Student: The target is an NfeD-like C-terminal domain-containing protein, with this sequence: MSEQTPVGRTGLVTTTIPVGGMGEVRVAIAGGTSTYGAYGVDRTVPVPTGTRVGVVELFPPRTIVVAPVDLTPRD

The starting nanobody, numbered sequentially along its chain, is: QVQLQESGGGLVQPGGSLRLSCAASGFTFSSTLMRWYRQAPGEEREFVAFINSGGSISNYADSVKGRFTISRDNGKNTLYLQMNSLKPEDTAVYFCVADPSVYDDSWGQGTQVTVSS

Predicted structure:
């Protein structure tokens, strides 16, 4: 699965990421979608459900760090 | 135990440049997402920039985009912030912040940057 990393992909927040806590993000990967537990890059602000985000880090096996699209360059 | 030591702050005129460094120890720097925050007197801490563990993804707050560059040297366990075209509103204490476990942030002591004519 080394070719199928979520890092660098975009996703959608499906459960609000609270201040200082974990929400959920859906990422298109492996020909479908996968849901990851997600923290924001800036832990001092929430990321509401429906926000489009970029995946910037993976903490194996299924936890990611995300940034709203305006804070993440697309490749 | 996580240790972060910022350096490179100082007094500079508007339009000038400074390069901040953050020496890191006590955790695996090369696998850790890093951030810069700043705090002006009487203000809340403000996000400045982040860079992921490999250096492949970084971005900035709108207020500094195009003027500041975040970078890292994983061989030296050091994070950098190159600050160009400095403005008086950039005056603040700048903090290096590490998130080695994703659950808790670790903060440095900060380095003062003062931009004054």
């Amino acid at each position: 699965m080394s070719e199928q990393t979520p890092v660098g992909r975009t996703g959608l927040v499906t459960t609000t990421i609270p201040v200082g806590g974990m929400g959920e993000v859906r990422v298109a990967i492996a020909g479908g979608t996968s849901t990851y537990g997600a923290y924001g890059v800036d832990r001092t602000v929430p990321v509401p459900t429906g926000t489009r985000v970029g995946v910037v880090e993976l903490f194996p096996p299924r936890t990611i760090v995300v940034a709203p699209v305006d804070l993440t360059p697309r490749d | 135990q996580v240790q972060l030591q910022e350096s490179g702050g100082g007094l500079v005129q508007p339009g000038g440049s400074l390069r901040l460094s953050c020496a890191a120890s006590g955790f695996t720097f090369s696998s850790t997402l890093m951030r810069w925050y700043r705090q002006a007197p009487g203000e809340e801490r403000e996000f400045v920039a982040f860079i992921n563990s490999g250096g492949s993804i970084s971005n900035y707050a709108d207020s500094v985009k195009g003027r500041f560059t975040i970078s890292r040297d994983n061989g030296k366990n050091t994070l950098y912030l190159q600050m160009n075209s400095l403005k008086p509103e950039d005056t603040a204490v700048y903090f290096c912040v590490a998130d080695p476990s994703v659950y808790d942030d670790s903060w440095g002591q900060g380095t003062q940057v003062t931009v004054s004519s």

Tutor: Every structure and binding outcome here is computed, not measured.

Student: What do R35I in CDR1 and I57V in CDR2 do?

Tutor: Computed binding goes down sharply. Binder Arg35 hydrogen-bonds to the backbone of target Val41, and binder Ile57 rests against target Val56. With both replaced, no reliable pose emerges. Isoleucine cannot supply that side-chain hydrogen bond and valine has less reach, so either edit could be responsible.

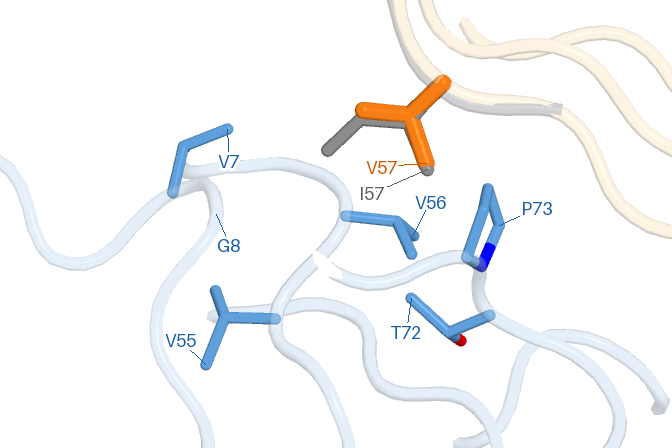
I57V is overlaid on the parent's pose near target Val56, with the old side chain gray, the new one orange and target residues blue. Throughout, dashed lines are the polar contacts of just the one model drawn; some don't hold up in repeat predictions, and the text doesn't count them.

Student: What about D99F, in CDR3?

Tutor: Computed binding goes up, and this becomes the parent sequence. Binder Asp99 only grazes target Phe59, whereas Phe99 packs against target Arg43, Phe59 and Val65. A ring plausibly suits this largely nonpolar patch better than a carboxylate. Binder Ser101 and Asp104 also gain backbone hydrogen bonds to target Arg43.

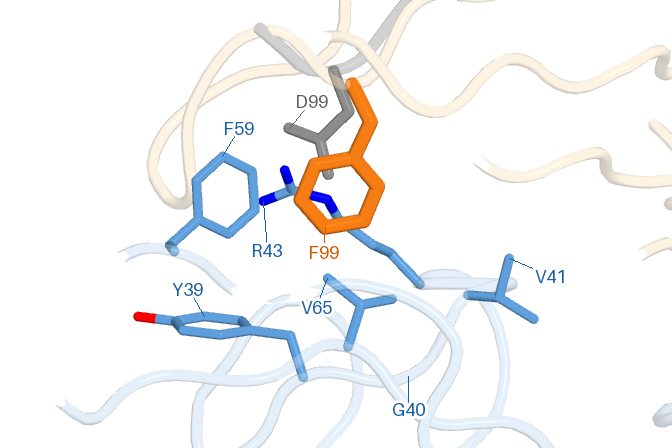
D99F is shown with target Arg43, Phe59 and Val65.

Student: And L33R in CDR1 with V102W in CDR3?

Tutor: There is a large drop in computed binding. In the parent, Leu33 touches target Val41 and Glu57, and Val102 sits against target Tyr39 and Phe59. The candidate has no dependable pose. A charge at one nonpolar contact or extra bulk at the other may be the problem.

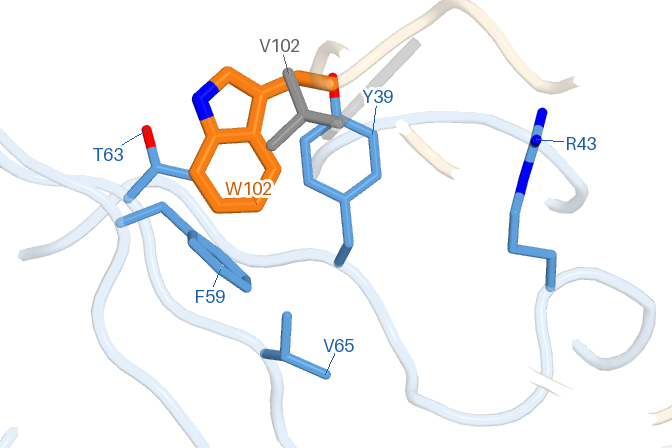
V102W is shown with target Tyr39, Phe59 and Thr63.

Student: How does S101L fare in CDR3?

Tutor: Computed binding goes down. Leucine reaches target Phe59, but binder residues 101 and 102 both lose their backbone hydrogen bonds to target Arg43, and Val102 leaves target Tyr39. The larger side chain seems to shift the loop, costing more than the new packing returns.

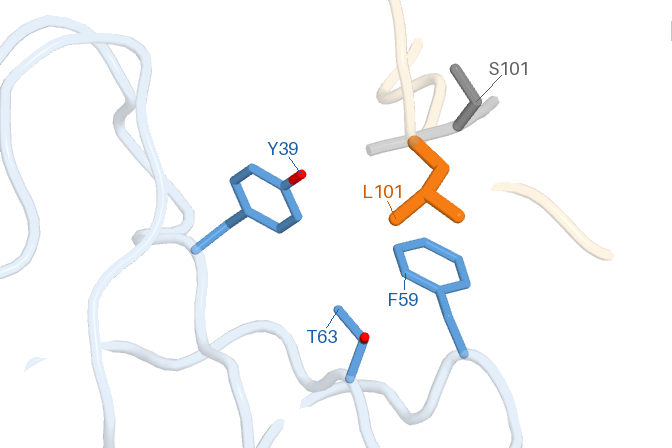
S101L is shown with target Tyr39, Phe59 and Thr63.

Student: What happens with P100M and Y103D in the same loop?

Tutor: Computed binding goes up, so both join Phe99 in the parent sequence. Before and after, binder position 100 just brushes target Phe59, and position 103 target Arg43. Elsewhere, binder Asn52 gains packing with target Val56, and binder Val102 with target Thr63. The effect may be indirect, since the edited residues' own contacts don't explain it.

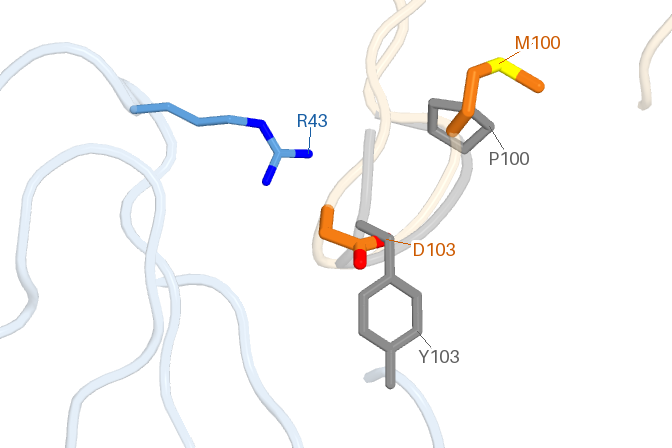
Y103D and P100M are shown with target Arg43.

Student: Suppose we make I57W and S101Y.

Tutor: Computed binding goes down a long way. Binder Trp57 keeps target Val56 and adds Gly8 and Gly54. Binder Tyr101 trades the backbone bond to target Arg43 for contact with Phe59, while binder Val102 comes away from target Tyr39, Phe59 and Thr63. This resembles the disruption with leucine at 101, though tryptophan may contribute.

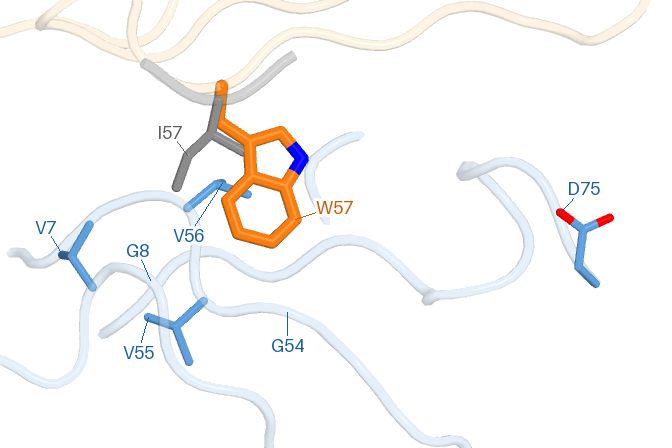
I57W is shown with target Gly8, Gly54 and Val56.

Student: And F50M, in CDR2?

Tutor: Computed binding holds about level, and the parent keeps Phe50. That ring covers target Val41, Val56 and Ala67. Methionine retains the valines, while binder Asn59 picks up the alanine. A flexible nonpolar chain apparently does much the same job.

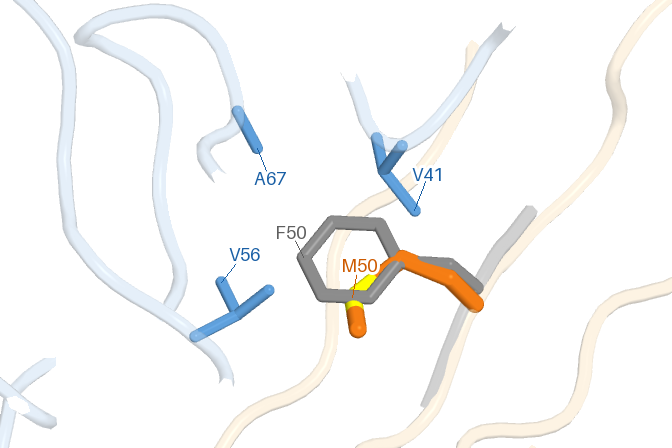
F50M is shown with target Val41, Val56 and Ala67.

Student: What comes of R35V with N59S in CDR2?

Tutor: Computed binding goes down steeply. Binder Val35 cannot make arginine's hydrogen bond to the backbone of target Val41, and binder Ser59 loses asparagine's contact with target Thr72. Framework Tyr37 switches its hydrogen bonding from target Asp42 to nearby backbone. Although binder Arg35 lies near the like-charged target Arg43, its hydrogen bond may outweigh that repulsion; the paired edit leaves this uncertain.

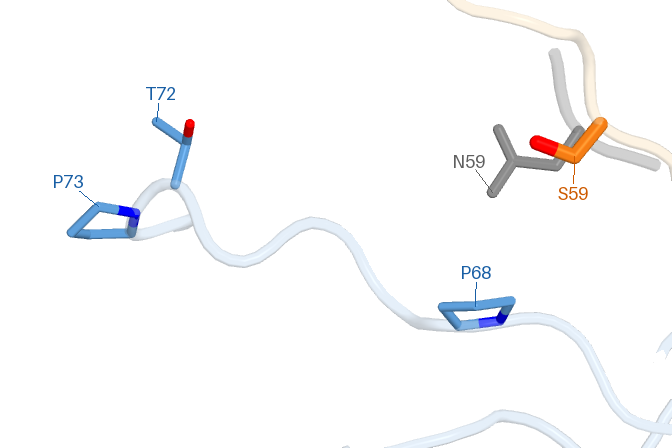
N59S is shown with target Pro68, Thr72 and Pro73.

Student: How about F50L and I57L together?

Tutor: The candidate's computed binding goes far down. Binder Leu50 keeps the target valines but misses Ala67, and binder Leu57 moves from target Val56 to Val7. CDR2 gains backbone bonds to target Thr72 and Arg74, but framework Phe47 leaves target Asp42. Methionine also misses Ala67 at little cost, so leucine's shape at either position is the likelier trouble.

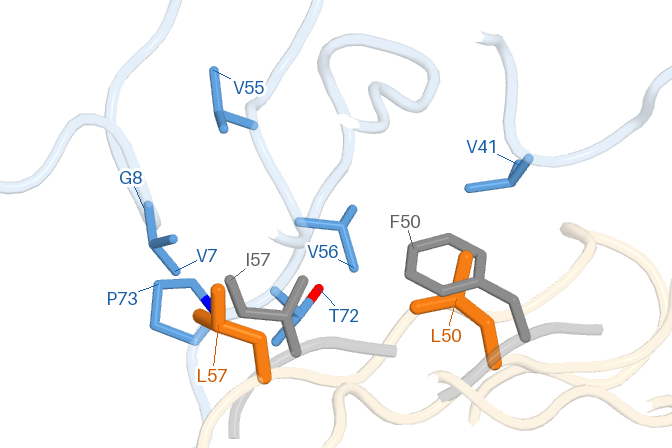
I57L and F50L are shown with target Val7, Val41 and Val56.

Student: What do I57T and F99L give?

Tutor: They send computed binding down heavily. Binder Thr57 still touches target Val56 and adds Pro73, but binder Leu99 lacks the ring's contact with target Arg43. Binder Asn52 and Ser53 lose backbone-mediated hydrogen bonds to target Val56 and Glu57, which suggests a looser hold on that strand.

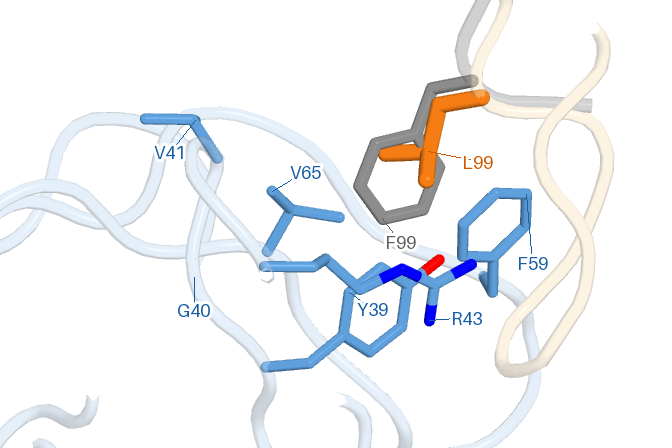
F99L is shown with target Arg43, Phe59 and Val65.

Student: And L33I with S53P in CDR2?

Tutor: Computed binding goes down by a wide margin. Binder Ile33 shifts from target Val41 toward Val56 and Val65. Binder Ser53 holds target Glu57 through side-chain and backbone hydrogen bonds, but proline, with no hydroxyl or backbone NH, merely rests against it. Binder Asn52 and Ile57 also let go of target Val56. Proline is a plausible cause, though it is not isolated.

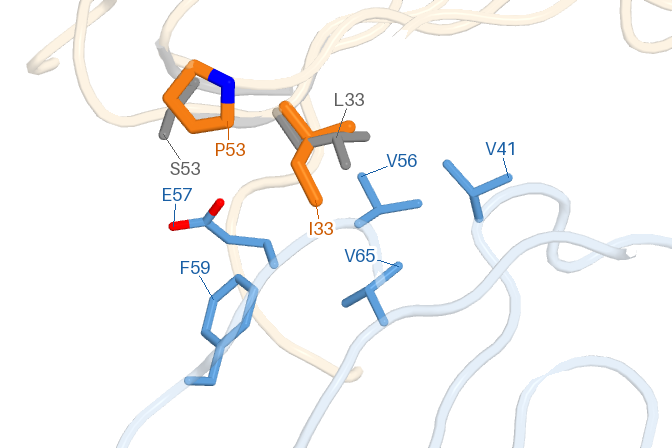
L33I and S53P are shown with target Val41, Val56, Glu57 and Val65.

Student: What if we combine L33K and N52V?

Tutor: Computed binding goes down drastically, and no convincing pose remains. Lysine puts a charge where binder Leu33 meets target Val41 and Glu57. Valine removes the amide with which binder Asn52 can bond to the backbone of target Val56. Either could unsettle the interface.

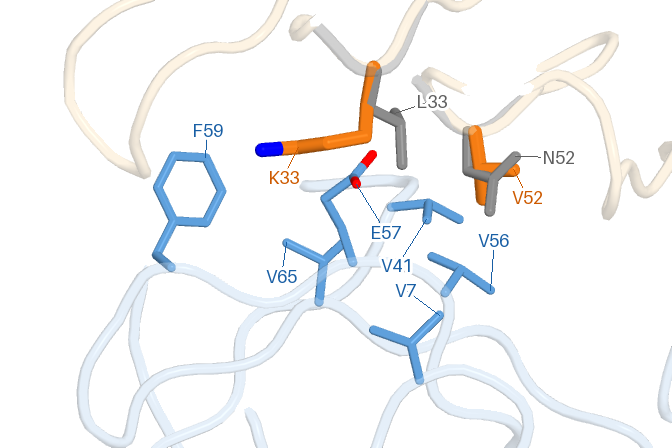
L33K and N52V are overlaid on the parent's pose near target Val41, Val56 and Glu57.

Student: How do F99L and S101A compare with the parent?

Tutor: Computed binding goes down. Binder Ala101 preserves the backbone bond to target Arg43, and binder Leu99 keeps target Phe59 and Val65. The visible loss is packing against target Arg43, suggesting that a flat ring suits arginine better, although serine's missing hydroxyl could also matter.

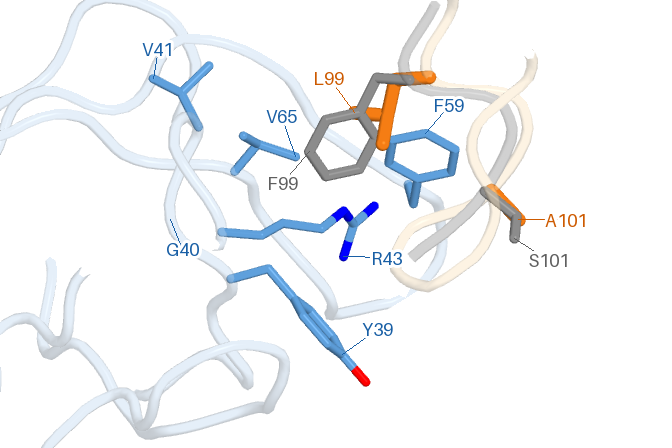
F99L and S101A are shown with target Arg43, Phe59 and Val65.

Student: What about M100P with S101K?

Tutor: Down goes computed binding with this pair. The restored binder Pro100 only skims the target, as methionine does. Binder Lys101 loses the backbone bond to target Arg43 and finds no stable partner. Its length or its positive charge near that arginine may be unfavorable, but the return to proline could share the blame.

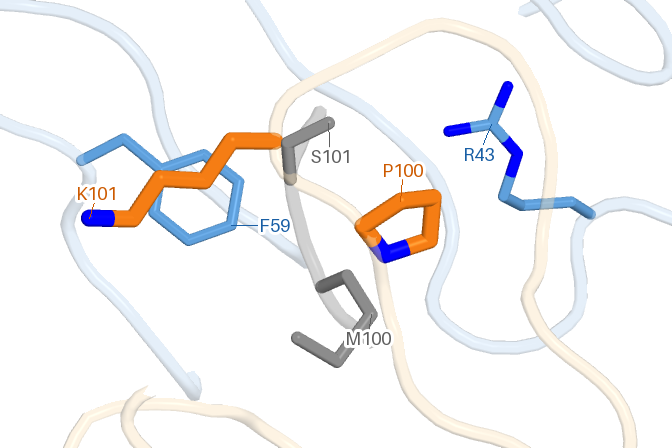
S101K and M100P are shown with target Arg43 and Phe59.

Student: And F50Y with D103E?

Tutor: Computed binding goes up, and both enter the parent sequence. Binder Tyr50 keeps the ring's packing on target Val41, Val56 and Ala67. Where binder Asp103 hardly reaches target Arg43, the longer Glu103 packs against target Tyr39 and hydrogen-bonds to it. That is an appealing explanation, but neither edit appears alone.

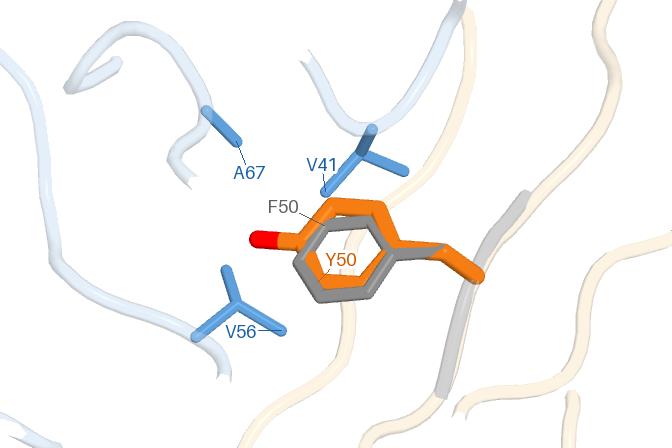
F50Y is shown with target Val41, Val56 and Ala67.

Student: What follows from F99D and E103Y?

Tutor: Computed binding goes down greatly. Binder Asp99 forms a salt bridge with target Arg43 and a hydrogen bond with Tyr39, but gives up Phe59 and Val65. Binder Tyr103 loses glutamate's hold on target Tyr39, and framework Lys65 loses its salt bridge to target Asp70. The new polar contacts apparently cannot cover these losses.

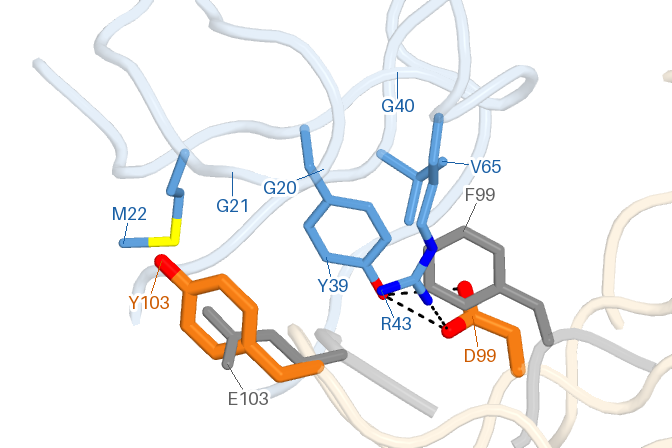
F99D and E103Y are shown with target Tyr39, Arg43 and Val65.

Student: And F99I with S101N?

Tutor: The result is a large fall in computed binding. Binder Ile99 retains only target Phe59, losing Arg43 and Val65. Backbone bonds to target Arg43 disappear at both binder Asn101 and Asp104. Poorer coverage of the patch and a displaced loop may both contribute.

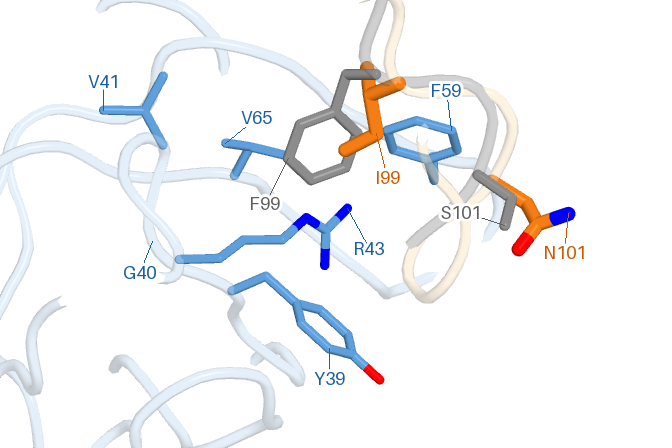
F99I and S101N are shown with target Arg43, Phe59 and Val65.

Student: Which design comes out best overall?

Tutor: The one carrying F50Y, D99F, P100M and Y103E, whose computed binding is far above the start and whose interface is confidently predicted: QVQLQESGGGLVQPGGSLRLSCAASGFTFSSTLMRWYRQAPGEEREFVAYINSGGSISNYADSVKGRFTISRDNGKNTLYLQMNSLKPEDTAVYFCVAFMSVEDDSWGQGTQVTVSS

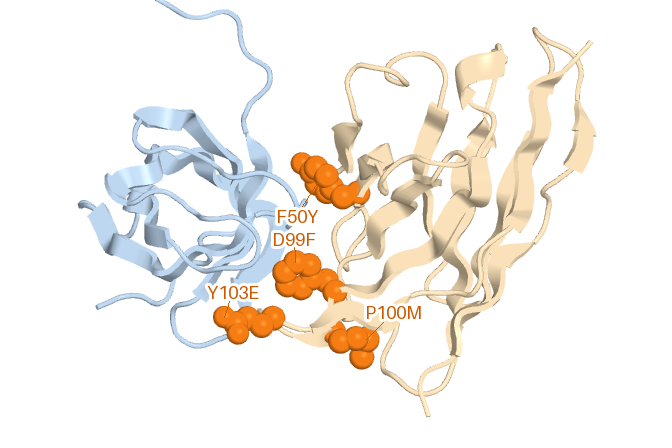
The final complex is shown with the target pale blue, the binder pale orange and the changed side chains as orange spheres.

Student: So what does this target want from a binder?

Tutor: The predictions favor nonpolar packing on its strands, with hydrogen bonds along its Val41 to Arg43 loop. The clearest preference is binder Phe99, spanning target Arg43, Phe59 and Val65. Beside it, they favor a small Ser101 that lets the CDR3 backbone bond to target Arg43, a compact Val102, and Glu103 reaching target Tyr39. Binder position 50 suits an aromatic ring over target Val41, Val56 and Ala67, with methionine tolerated.

The best design also retains polar anchors: binder Arg35 and Tyr37 on target Val41 and Asp42, binder Asn52 and Ser53 on target Val56 and Glu57, and binder Lys65 on target Asp70. Binder Leu33 and Ile57 add nonpolar packing.

The predictions disfavor bulk at binder position 101 and aspartate at 99. With less certainty, because those edits come in pairs, they also disfavor aliphatic residues at 99, positive charge at 33, replacing Ile57, and stripping the hydrogen-bonding groups from 35, 52 or 53.